Engineer: The target is the flagellar biosynthesis repressor FlbT from Phyllobacteriaceae.
Target sequence: MKSRLKIALKPGETIYVNGAVISVDRKVSLEFHNDVKFLLQNHVMQAEDATSPLRRLYLAVQTILMNAEAADQSRSQLGEIMPGLLDTFRDGDMPAKLGDIDRMVAAGQFYEALRSIRSLFPQEDALLGRALGDGNKRTPVAAA
Starting binder sequence: MESYEKIIIHKGKKVKLKLVEDDEIIYLYIDGKFHLMANDDPGESLAEQLDYYEDFAIEELNQ

Structure prediction before any mutation:
């Protein structure tokens, strides 16, 4: 059974879809009837925020997804970053997760790779002694 | 990792809105099935955003 992806966008929000950067001037709901490569606005990393090795990895993978002409240079950057990450993150399941990310990128599974990288940000922050979630943080109002 | 949920019942259907804080995305489910996603807007309160998407879900169910 085919799953349909639906995305709500507010006026002024953007989305990346299959090489297009789309903005809307009204409240809309987008429904995709087939698989697309997409990236939501909140998941787009700005270059000035790529201040750690794992965030630099994120930016490199993001660039491969968003800009085919920059992909070769971004793959070279990825190859320079990964050995240092593997050296830094030697405990627990981090080496396995980094290996999975490398395999996802090689297989063209960029959205999945980006999600996996984001899931590792708290562990990087803990190792580097950084405050968790440097971006916009919100205190939880309710749990469960 | 923290999440925030709001659940309402409309026309016998369970509407769940979920915000996963570290993902910065709002997810909407109807009767347990994923229905839509949207960007979390940290410039707006959680209550206002959840009310906005609650109204959105209600409008779709009234079609």
């Amino acid at each position: 059974m085919k799953s349909r992806l639906k995305i709500a966008l507010k006026p002024g929000e953007t989305i990346y879809v299959n090489g297009a950067v789309i903005s809307v001037d009204r409240k809309v709901s987008l429904e995709f009837h087939n698989d697309v490569k997409f990236l939501l606005q909140n998941h787009v990393m700005q270059a000035e925020d790529a201040t750690s090795p794992l965030r630099r990895l994120y930016l490199a993978v993001q660039t491969i997804l968003m800009n085919a002409e920059a992909a070769d240079q971004s793959r070279s950057q990825l190859g320079e970053i990964m050995p240092g990450l593997l050296d830094t993150f030697r405990d627990g399941d981090m080496p396995a997760k980094l290996g999975d990310i490398d395999r996802m990128v090689a297989a063209g599974q960029f959205y999945e790779a980006l999600r996996s990288i984001r899931s590792l940000f708290p562990q990087e922050d803990a190792l580097l002694g950084r405050a968790l979630g440097d971006g916009n943080k919100r205190t939880p109002v309710a749990a469960a | 990792m923290e999440s925030y949920e709001k659940i309402i019942i409309h026309k016998g259907k369970k509407v769940k809105l979920k915000l996963v804080e570290d993902d910065e995305i709002i997810y909407l489910y109807i009767d347990g099935k994923f229905h839509l996603m949207a960007n979390d807007d940290p410039g707006e309160s959680l209550a206002e955003q959840l009310d906005y998407y609650e109204d959105f879900a209600i409008e779709e169910l009234n079609q």
Structures and binding outcomes alike are computed here; no measured affinity stands behind any of them.

Engineer: The first step is p.Asp40Met, in the loop just after the binder's strand 4. The template is the starting binder. Is this variant an improvement over it for binding the target?

Analyst: No, it's predicted to be a step backward. Asp40 gives the target's Asn42 a hydrogen bond through its backbone, and Met40 keeps it, since that bond doesn't depend on the side chain. The modelled pose shifts, though: the binder's Met37 loses the target's Leu5, while Tyr53 gains Ala8 and Glu60 rests against Lys6. These contacts don't settle the matter. One possible reason is the lost negative charge, as this target surface is rich in lysine and arginine. The template stays as it was.

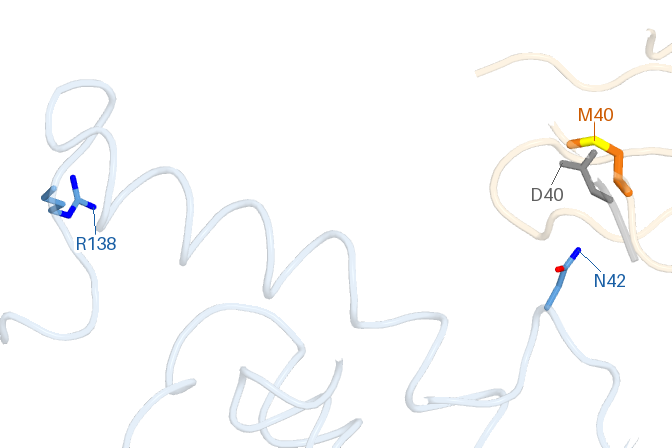
Close-up of p.Asp40Met near the target's Asn42 and Arg138, with the old side chain gray, the new one orange and the target's residues blue. Dashes in these pictures mark polar contacts in a single prediction; the text follows the consensus of the predictions, so the two can differ.

Engineer: Next door, at the end of strand 4, is p.Asn39Met. Weaker or stronger: the binder with this edit?

Analyst: Stronger, by prediction. Asn39 hydrogen-bonds to the target's Glu13 and to the backbone of Asn42, lying against both residues. Met39 gives up those bonds but covers more ground, touching Glu13, Leu40, Gln41 and Asn42. Nearby, the binder's Asp23 trades Arg118 for a salt bridge with the target's Arg115 and loses its side-chain bond to His43. The gain may come from methionine's longer, nonpolar side chain. The edit is carried forward, so the template now has Met39.

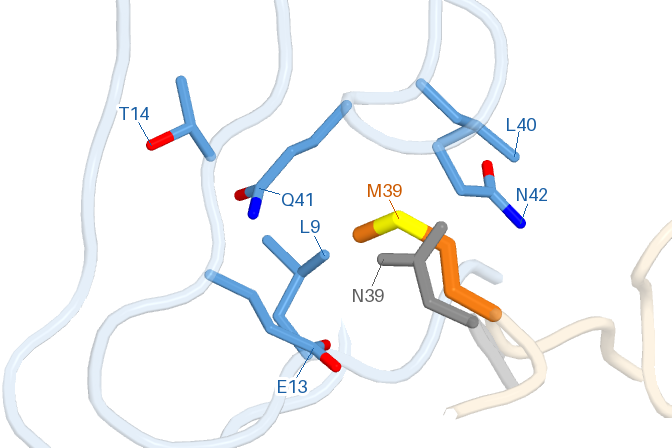
Close-up of p.Asn39Met with the target's Leu9, Glu13, Thr14, Leu40, Gln41 and Asn42.

Engineer: Now p.Glu24His, in the loop before strand 3. If it were the only difference from the template, would binding remain the same?

Analyst: No, it would be expected to decrease. Residue 24 holds the target's Asn42 through its backbone, and that bond survives. What changes is around it: Asp23 adds a salt bridge with the target's Arg118, but Arg138 loses its contacts with the binder's Leu19, Asp40 and Glu44, including a salt bridge from Asp40. A plausible reason is that histidine removes a negative charge facing a basic part of the target. The template keeps Glu24.

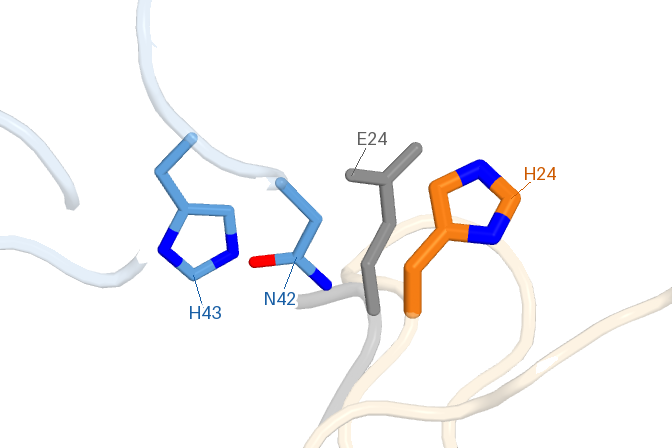
Close-up of p.Glu24His with the target's Asn42 and His43.

Engineer: p.Glu44Ala sits in the loop leading to the binder's helix. Is that variant an improvement over the template?

Analyst: No, it's predicted to be on par. Glu44 makes a salt bridge with the target's Lys10 and a backbone hydrogen bond to Arg138. Ala44 has no steady contact with the target, and Leu19 and Leu46 also let go of Arg138, while Met37 gains Ile7. Losing a salt bridge at so little cost suggests it was worth little, perhaps because charged groups must give up water to pair. The edit isn't adopted.

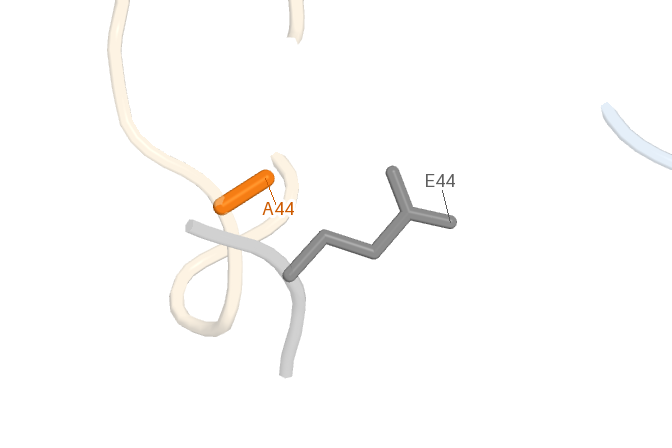
Close-up of p.Glu44Ala, the old binder laid onto the new pose, with no target residue close enough to be drawn.

Engineer: Back to strand 4, with p.Leu36Met. Weaker or stronger?

Analyst: Stronger, according to the predictions. Leu36 touches only the target's Lys6. Met36 reaches Lys6, Ile7 and Ala8, and its neighbor Met37 picks up Ile7 as well. Methionine is longer and more flexible than leucine, which may let it follow this stretch of the target more closely. This edit joins the template, alongside Met39.

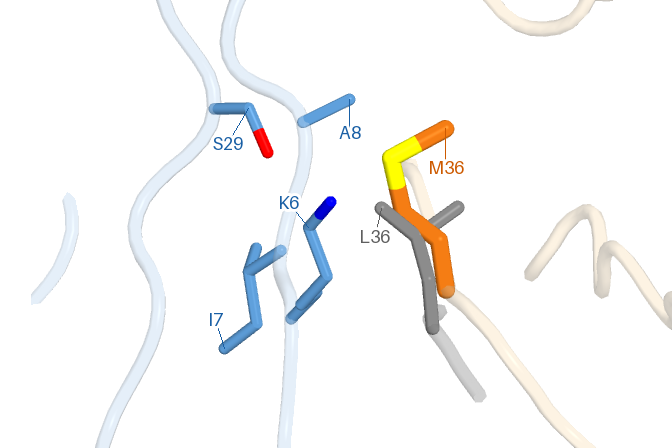
Close-up of p.Leu36Met with the target's Lys6, Ile7, Ala8 and Ser29.

Engineer: Two edits come together here: p.Leu19Tyr/p.Ile25Lys, on strands 2 and 3. If they were the only differences from the template, would binding remain the same?

Analyst: No, a large decrease is predicted. Leu19 has only a slight contact with the target's Arg138, and Tyr19 has none. Ile25 lies against His43; Lys25 instead hydrogen-bonds to Tyr111. Glu21 also loses Arg138, and Met37 loses Ile7. The likelier problem is a positive lysine near the target's Arg115 and Arg118, but the edits were never separated, so the blame can't be divided. Neither is kept.

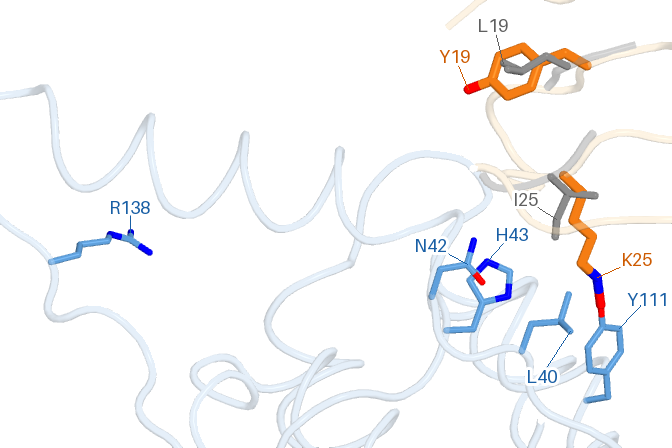
Close-up of p.Leu19Tyr/p.Ile25Lys with the target's Leu40, Asn42, His43, Tyr111 and Arg138.

Engineer: Another pair, p.Tyr4Glu/p.Asp22Asn, on strands 1 and 2. Is this variant an improvement over the template?

Analyst: No, a step backward, as modelled. Neither original residue has a steady contact with the target. Glu4 doesn't gain one, while Asn22 comes to rest on Pro122. Elsewhere the exchange is mixed: Asp55 gains a salt bridge with the target's Lys27 as Glu59 loses one, Tyr52 adds a backbone hydrogen bond to Lys27, and Glu21 and Met36 lose Arg138 and Ile7. The contacts don't explain the drop, and the template is unchanged.

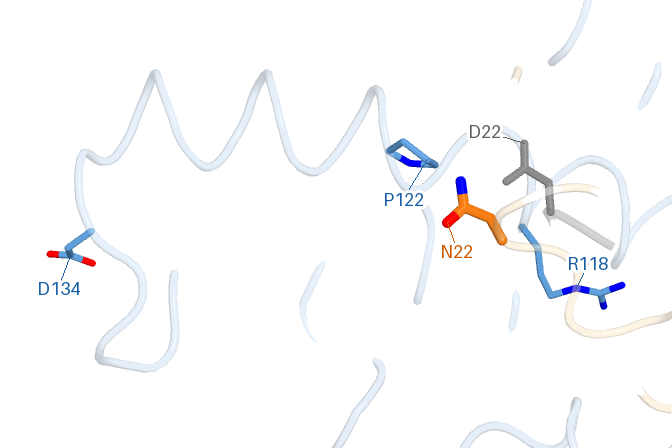
Close-up of p.Asp22Asn, from the paired edit, with the target's Arg118, Pro122 and Asp134.

Engineer: p.Met39Glu returns to a position already changed once. Weaker or stronger?

Analyst: Much weaker, by prediction. Glu39 still touches the target's Leu40, Gln41 and Asn42, and its side chain even hydrogen-bonds to the backbones of Gln41 and Asn42. But it also sits close to Glu13, another negative charge. That repulsion probably outweighs the new bonds. Met39 stays in the template.

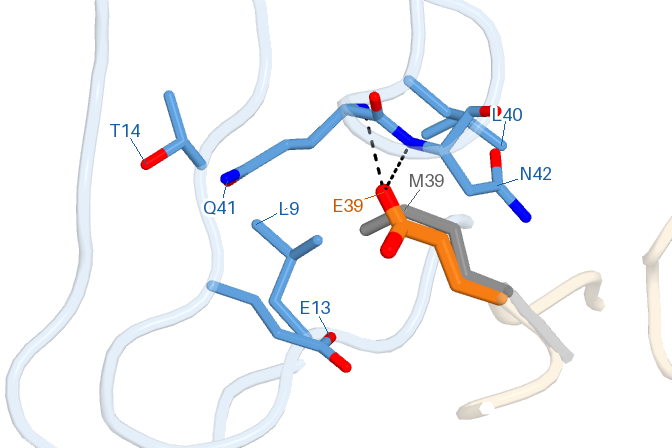
Close-up of p.Met39Glu with the target's Leu9, Glu13, Thr14, Leu40, Gln41 and Asn42.

Engineer: On the helix, p.Glu60Asp shortens an acid. If that were the only difference, would binding remain the same?

Analyst: Yes, it's predicted to remain about the same. Glu60 forms a salt bridge with the target's Lys6, and so does Asp60. The charge is the same and the partner is kept, which fits the flat outcome. The template keeps Glu60.

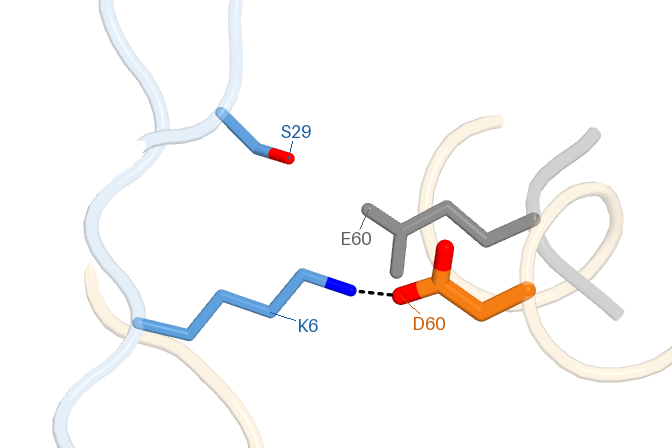
Close-up of p.Glu60Asp with the target's Lys6 and Ser29.

Engineer: Also on the helix is p.Phe56Asn. Is that variant an improvement over the template?

Analyst: No, the prediction is a step backward. Phe56 lies across the target's Ala8, Lys27, Val28 and Ser29. Asn56 keeps none of that, and the pose shifts, with Met36 and Met37 both losing Ile7. Asp23 gains a salt bridge with Arg118, which doesn't rescue the design. A small polar side chain probably can't replace the broad nonpolar surface of phenylalanine. Phe56 remains.

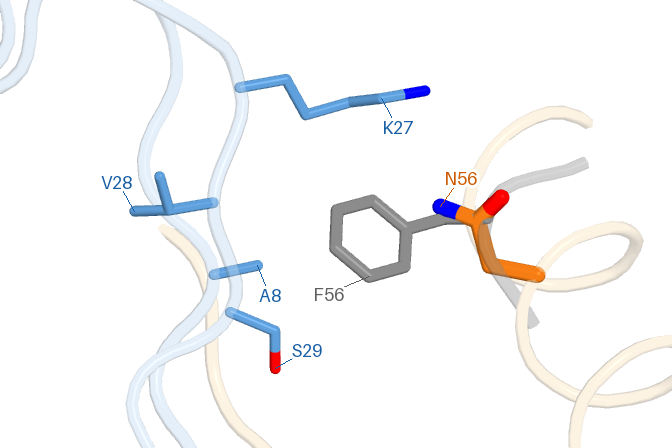
Close-up of p.Phe56Asn with the target's Ala8, Lys27, Val28 and Ser29.

Engineer: Next is p.Tyr27Gln/p.Met37Glu, on strands 3 and 4. Weaker or stronger?

Analyst: Much weaker, the predictions say. Position 27 has a marginal contact with the target's Arg115 before and after. At 37, the backbone pairing with the target's Lys6 and Ala8 survives, but Glu37 gives up Ile7 and Phe38 for a salt bridge with Arg115 and a hydrogen bond to Tyr111. The likely cost is a charge placed where the target offers nonpolar side chains, though the edits can't be judged separately. The template is unchanged.

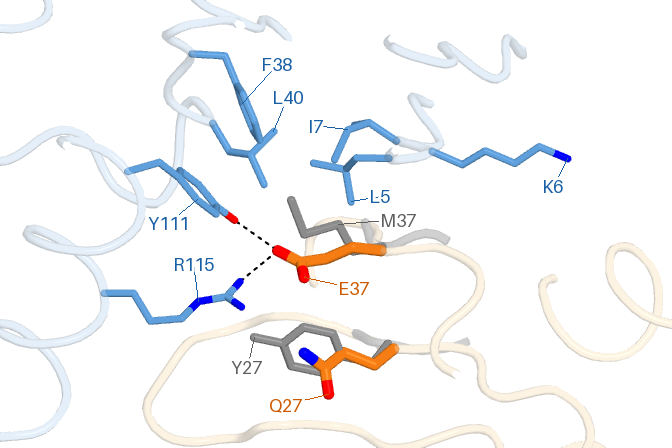
Close-up of p.Tyr27Gln/p.Met37Glu with the target's Leu5, Lys6, Ile7, Phe38, Leu40, Tyr111 and Arg115.

Engineer: p.Tyr4Lys goes back to strand 1, this time alone. Would binding remain the same if it were the only difference?

Analyst: Yes, about the same is expected. Neither Tyr4 nor Lys4 has a steady contact with the target; the one listed change is that Glu21 loses Arg138. A position facing away from the partner can often change with little effect on binding. The edit isn't carried forward.

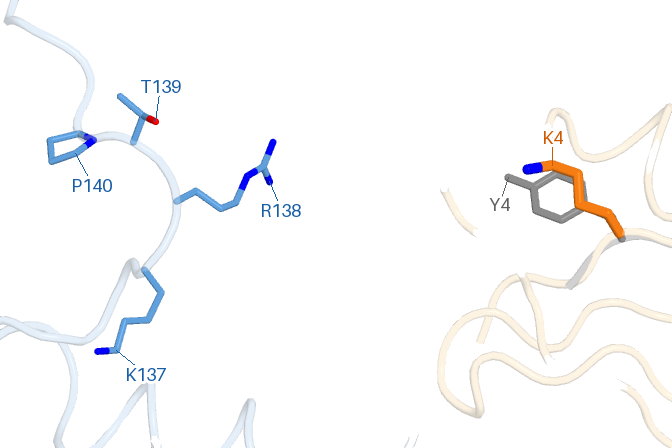
Close-up of p.Tyr4Lys with the target's Lys137, Arg138, Thr139 and Pro140.

Engineer: Here is p.Tyr27Met, on strand 3, without a partner edit. Is it an improvement over the template?

Analyst: No, it's a predicted step backward. Tyr27 has only a marginal contact with the target's Arg115, and Met27 has none, while Asp23 gains Arg118. So small a contact hardly accounts for the drop. Perhaps an aromatic ring suits the neighborhood of an arginine better than methionine does, but that is tentative. Tyr27 stays.

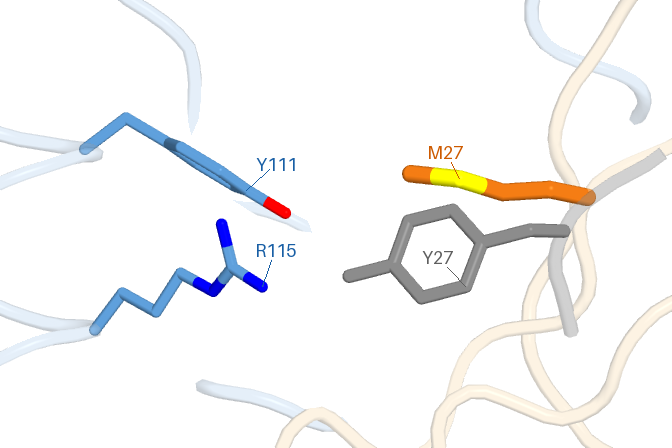
Close-up of p.Tyr27Met with the target's Tyr111 and Arg115.

Engineer: Then a pair across strand 4 and the helix: p.Ala38Val/p.Phe56Tyr. Weaker or stronger?

Analyst: Much weaker, by prediction. Val38 makes fuller contact with the target's Ala8 than Ala38 does. Tyr56 gains a hydrogen bond to Ser29 but loses Ala8, Lys27 and Val28. Glu59 also loses its salt bridge with Lys27. Tyrosine's added polar group may suit this largely nonpolar contact poorly, yet Val38 could share the blame. The template keeps both original residues.

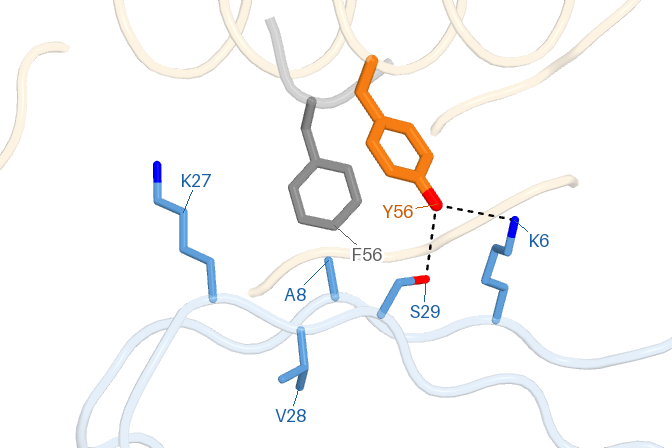
Close-up of p.Phe56Tyr, from the paired edit, with the target's Lys6, Ala8, Lys27, Val28 and Ser29.

Engineer: p.Met1Pro/p.Tyr52Phe joins the chain's first residue with one on the helix. If these were the only differences, would binding remain the same?

Analyst: No, it would be predicted to increase. Residue 1 has no steady contact with the target in either form. Phe52 still covers the target's Lys10 and Lys27, and its backbone now hydrogen-bonds to Lys27. Asp55 gains a salt bridge with Lys27, Ala38 settles against Ala8, and Asp23 switches from Arg115 to Arg118. Phe52 may help by keeping the ring without a hydroxyl group to satisfy, but p.Met1Pro isn't tested apart from it. Both edits enter the template.

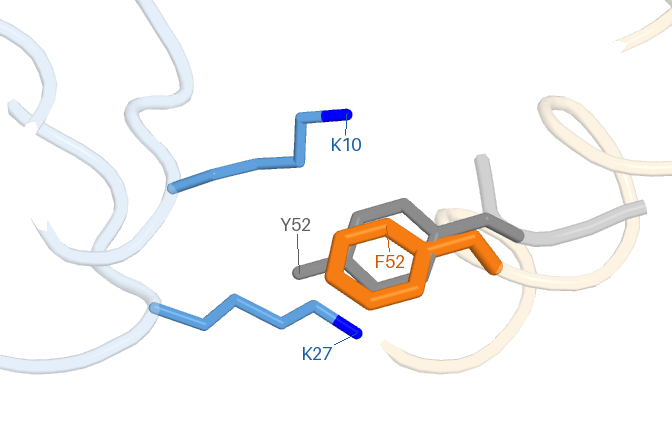
Close-up of p.Tyr52Phe, from the paired edit, with the target's Lys10 and Lys27.

Engineer: p.Met39Asn puts the starting residue back at 39, now in the newer template. Is the variant an improvement?

Analyst: No, it's predicted to be on par. Asn39 regains its hydrogen bonds to the target's Glu13 and to the backbone of Asn42, and adds one to the backbone of Gln41, but gives up its contact with Leu40. The bonds may roughly repay the lost nonpolar contact. So the earlier advantage of methionine seems to depend on the rest of the design. Met39 stays.

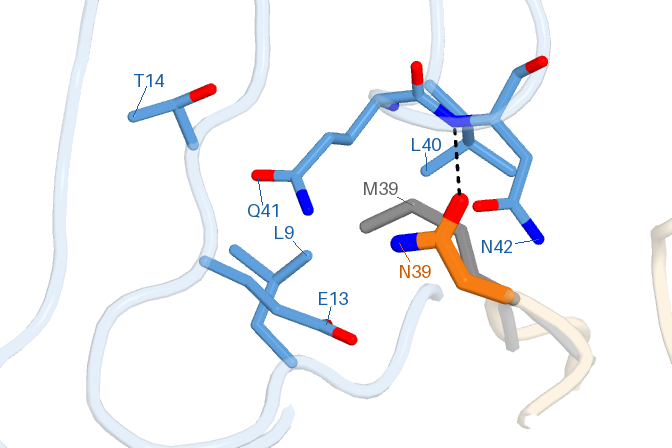
Close-up of p.Met39Asn with the target's Leu9, Glu13, Thr14, Leu40, Gln41 and Asn42.

Engineer: Which design ends up best?

Analyst: The template with p.Met1Pro/p.Leu36Met/p.Asn39Met/p.Tyr52Phe, predicted to bind far more strongly than the starting binder.
Final binder sequence: PESYEKIIIHKGKKVKLKLVEDDEIIYLYIDGKFHMMAMDDPGESLAEQLDFYEDFAIEELNQ

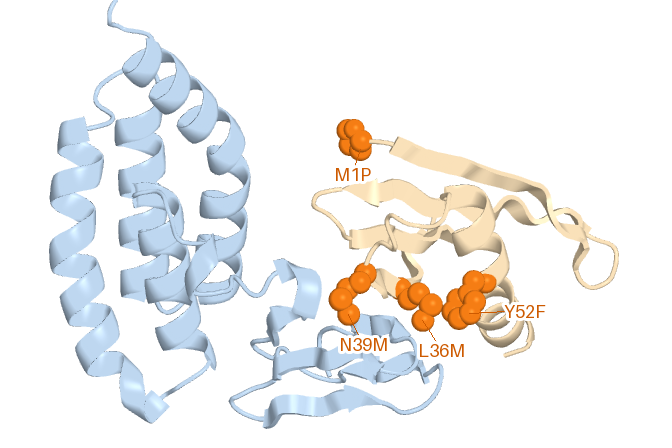
The whole final complex, target pale blue and binder pale orange, with the side chains that differ from the start as orange spheres.

Engineer: What does this target want from a binder?

Analyst: The predictions favor a strand 4 that pairs with the target through its backbone and offers nonpolar side chains. Met37 sits among Leu5, Ile7 and Phe38, and a glutamate there came with a large predicted loss, though alongside another edit. At 36, a long, flexible methionine is favored over leucine. At 39, methionine or asparagine can serve, but an acid beside the target's Glu13 should be avoided.

Engineer: And the helix?

Analyst: It needs aromatic rings over the target's lysines. Phe56 looks important: asparagine is predicted to be worse, and so is tyrosine, though that came with p.Ala38Val. Phenylalanine at 52 looks favorable, with the doubt left by p.Met1Pro. An acid at 60, of either length, suits Lys6.

Engineer: What about charge elsewhere?

Analyst: Acids suit the basic patches, as with Asp23 facing Arg115 or Arg118. Keeping Glu24 and Asp40 is favored, and a lysine at 25 looks risky. Still, no single salt bridge decides the outcome: Glu44 can lose its own at little predicted cost, and Asp23 pairs with Arg118 in weaker and stronger designs alike. Tyr27 is best left alone, even though its contact is slight. The safest reading is to protect the nonpolar center first, then match charges around it.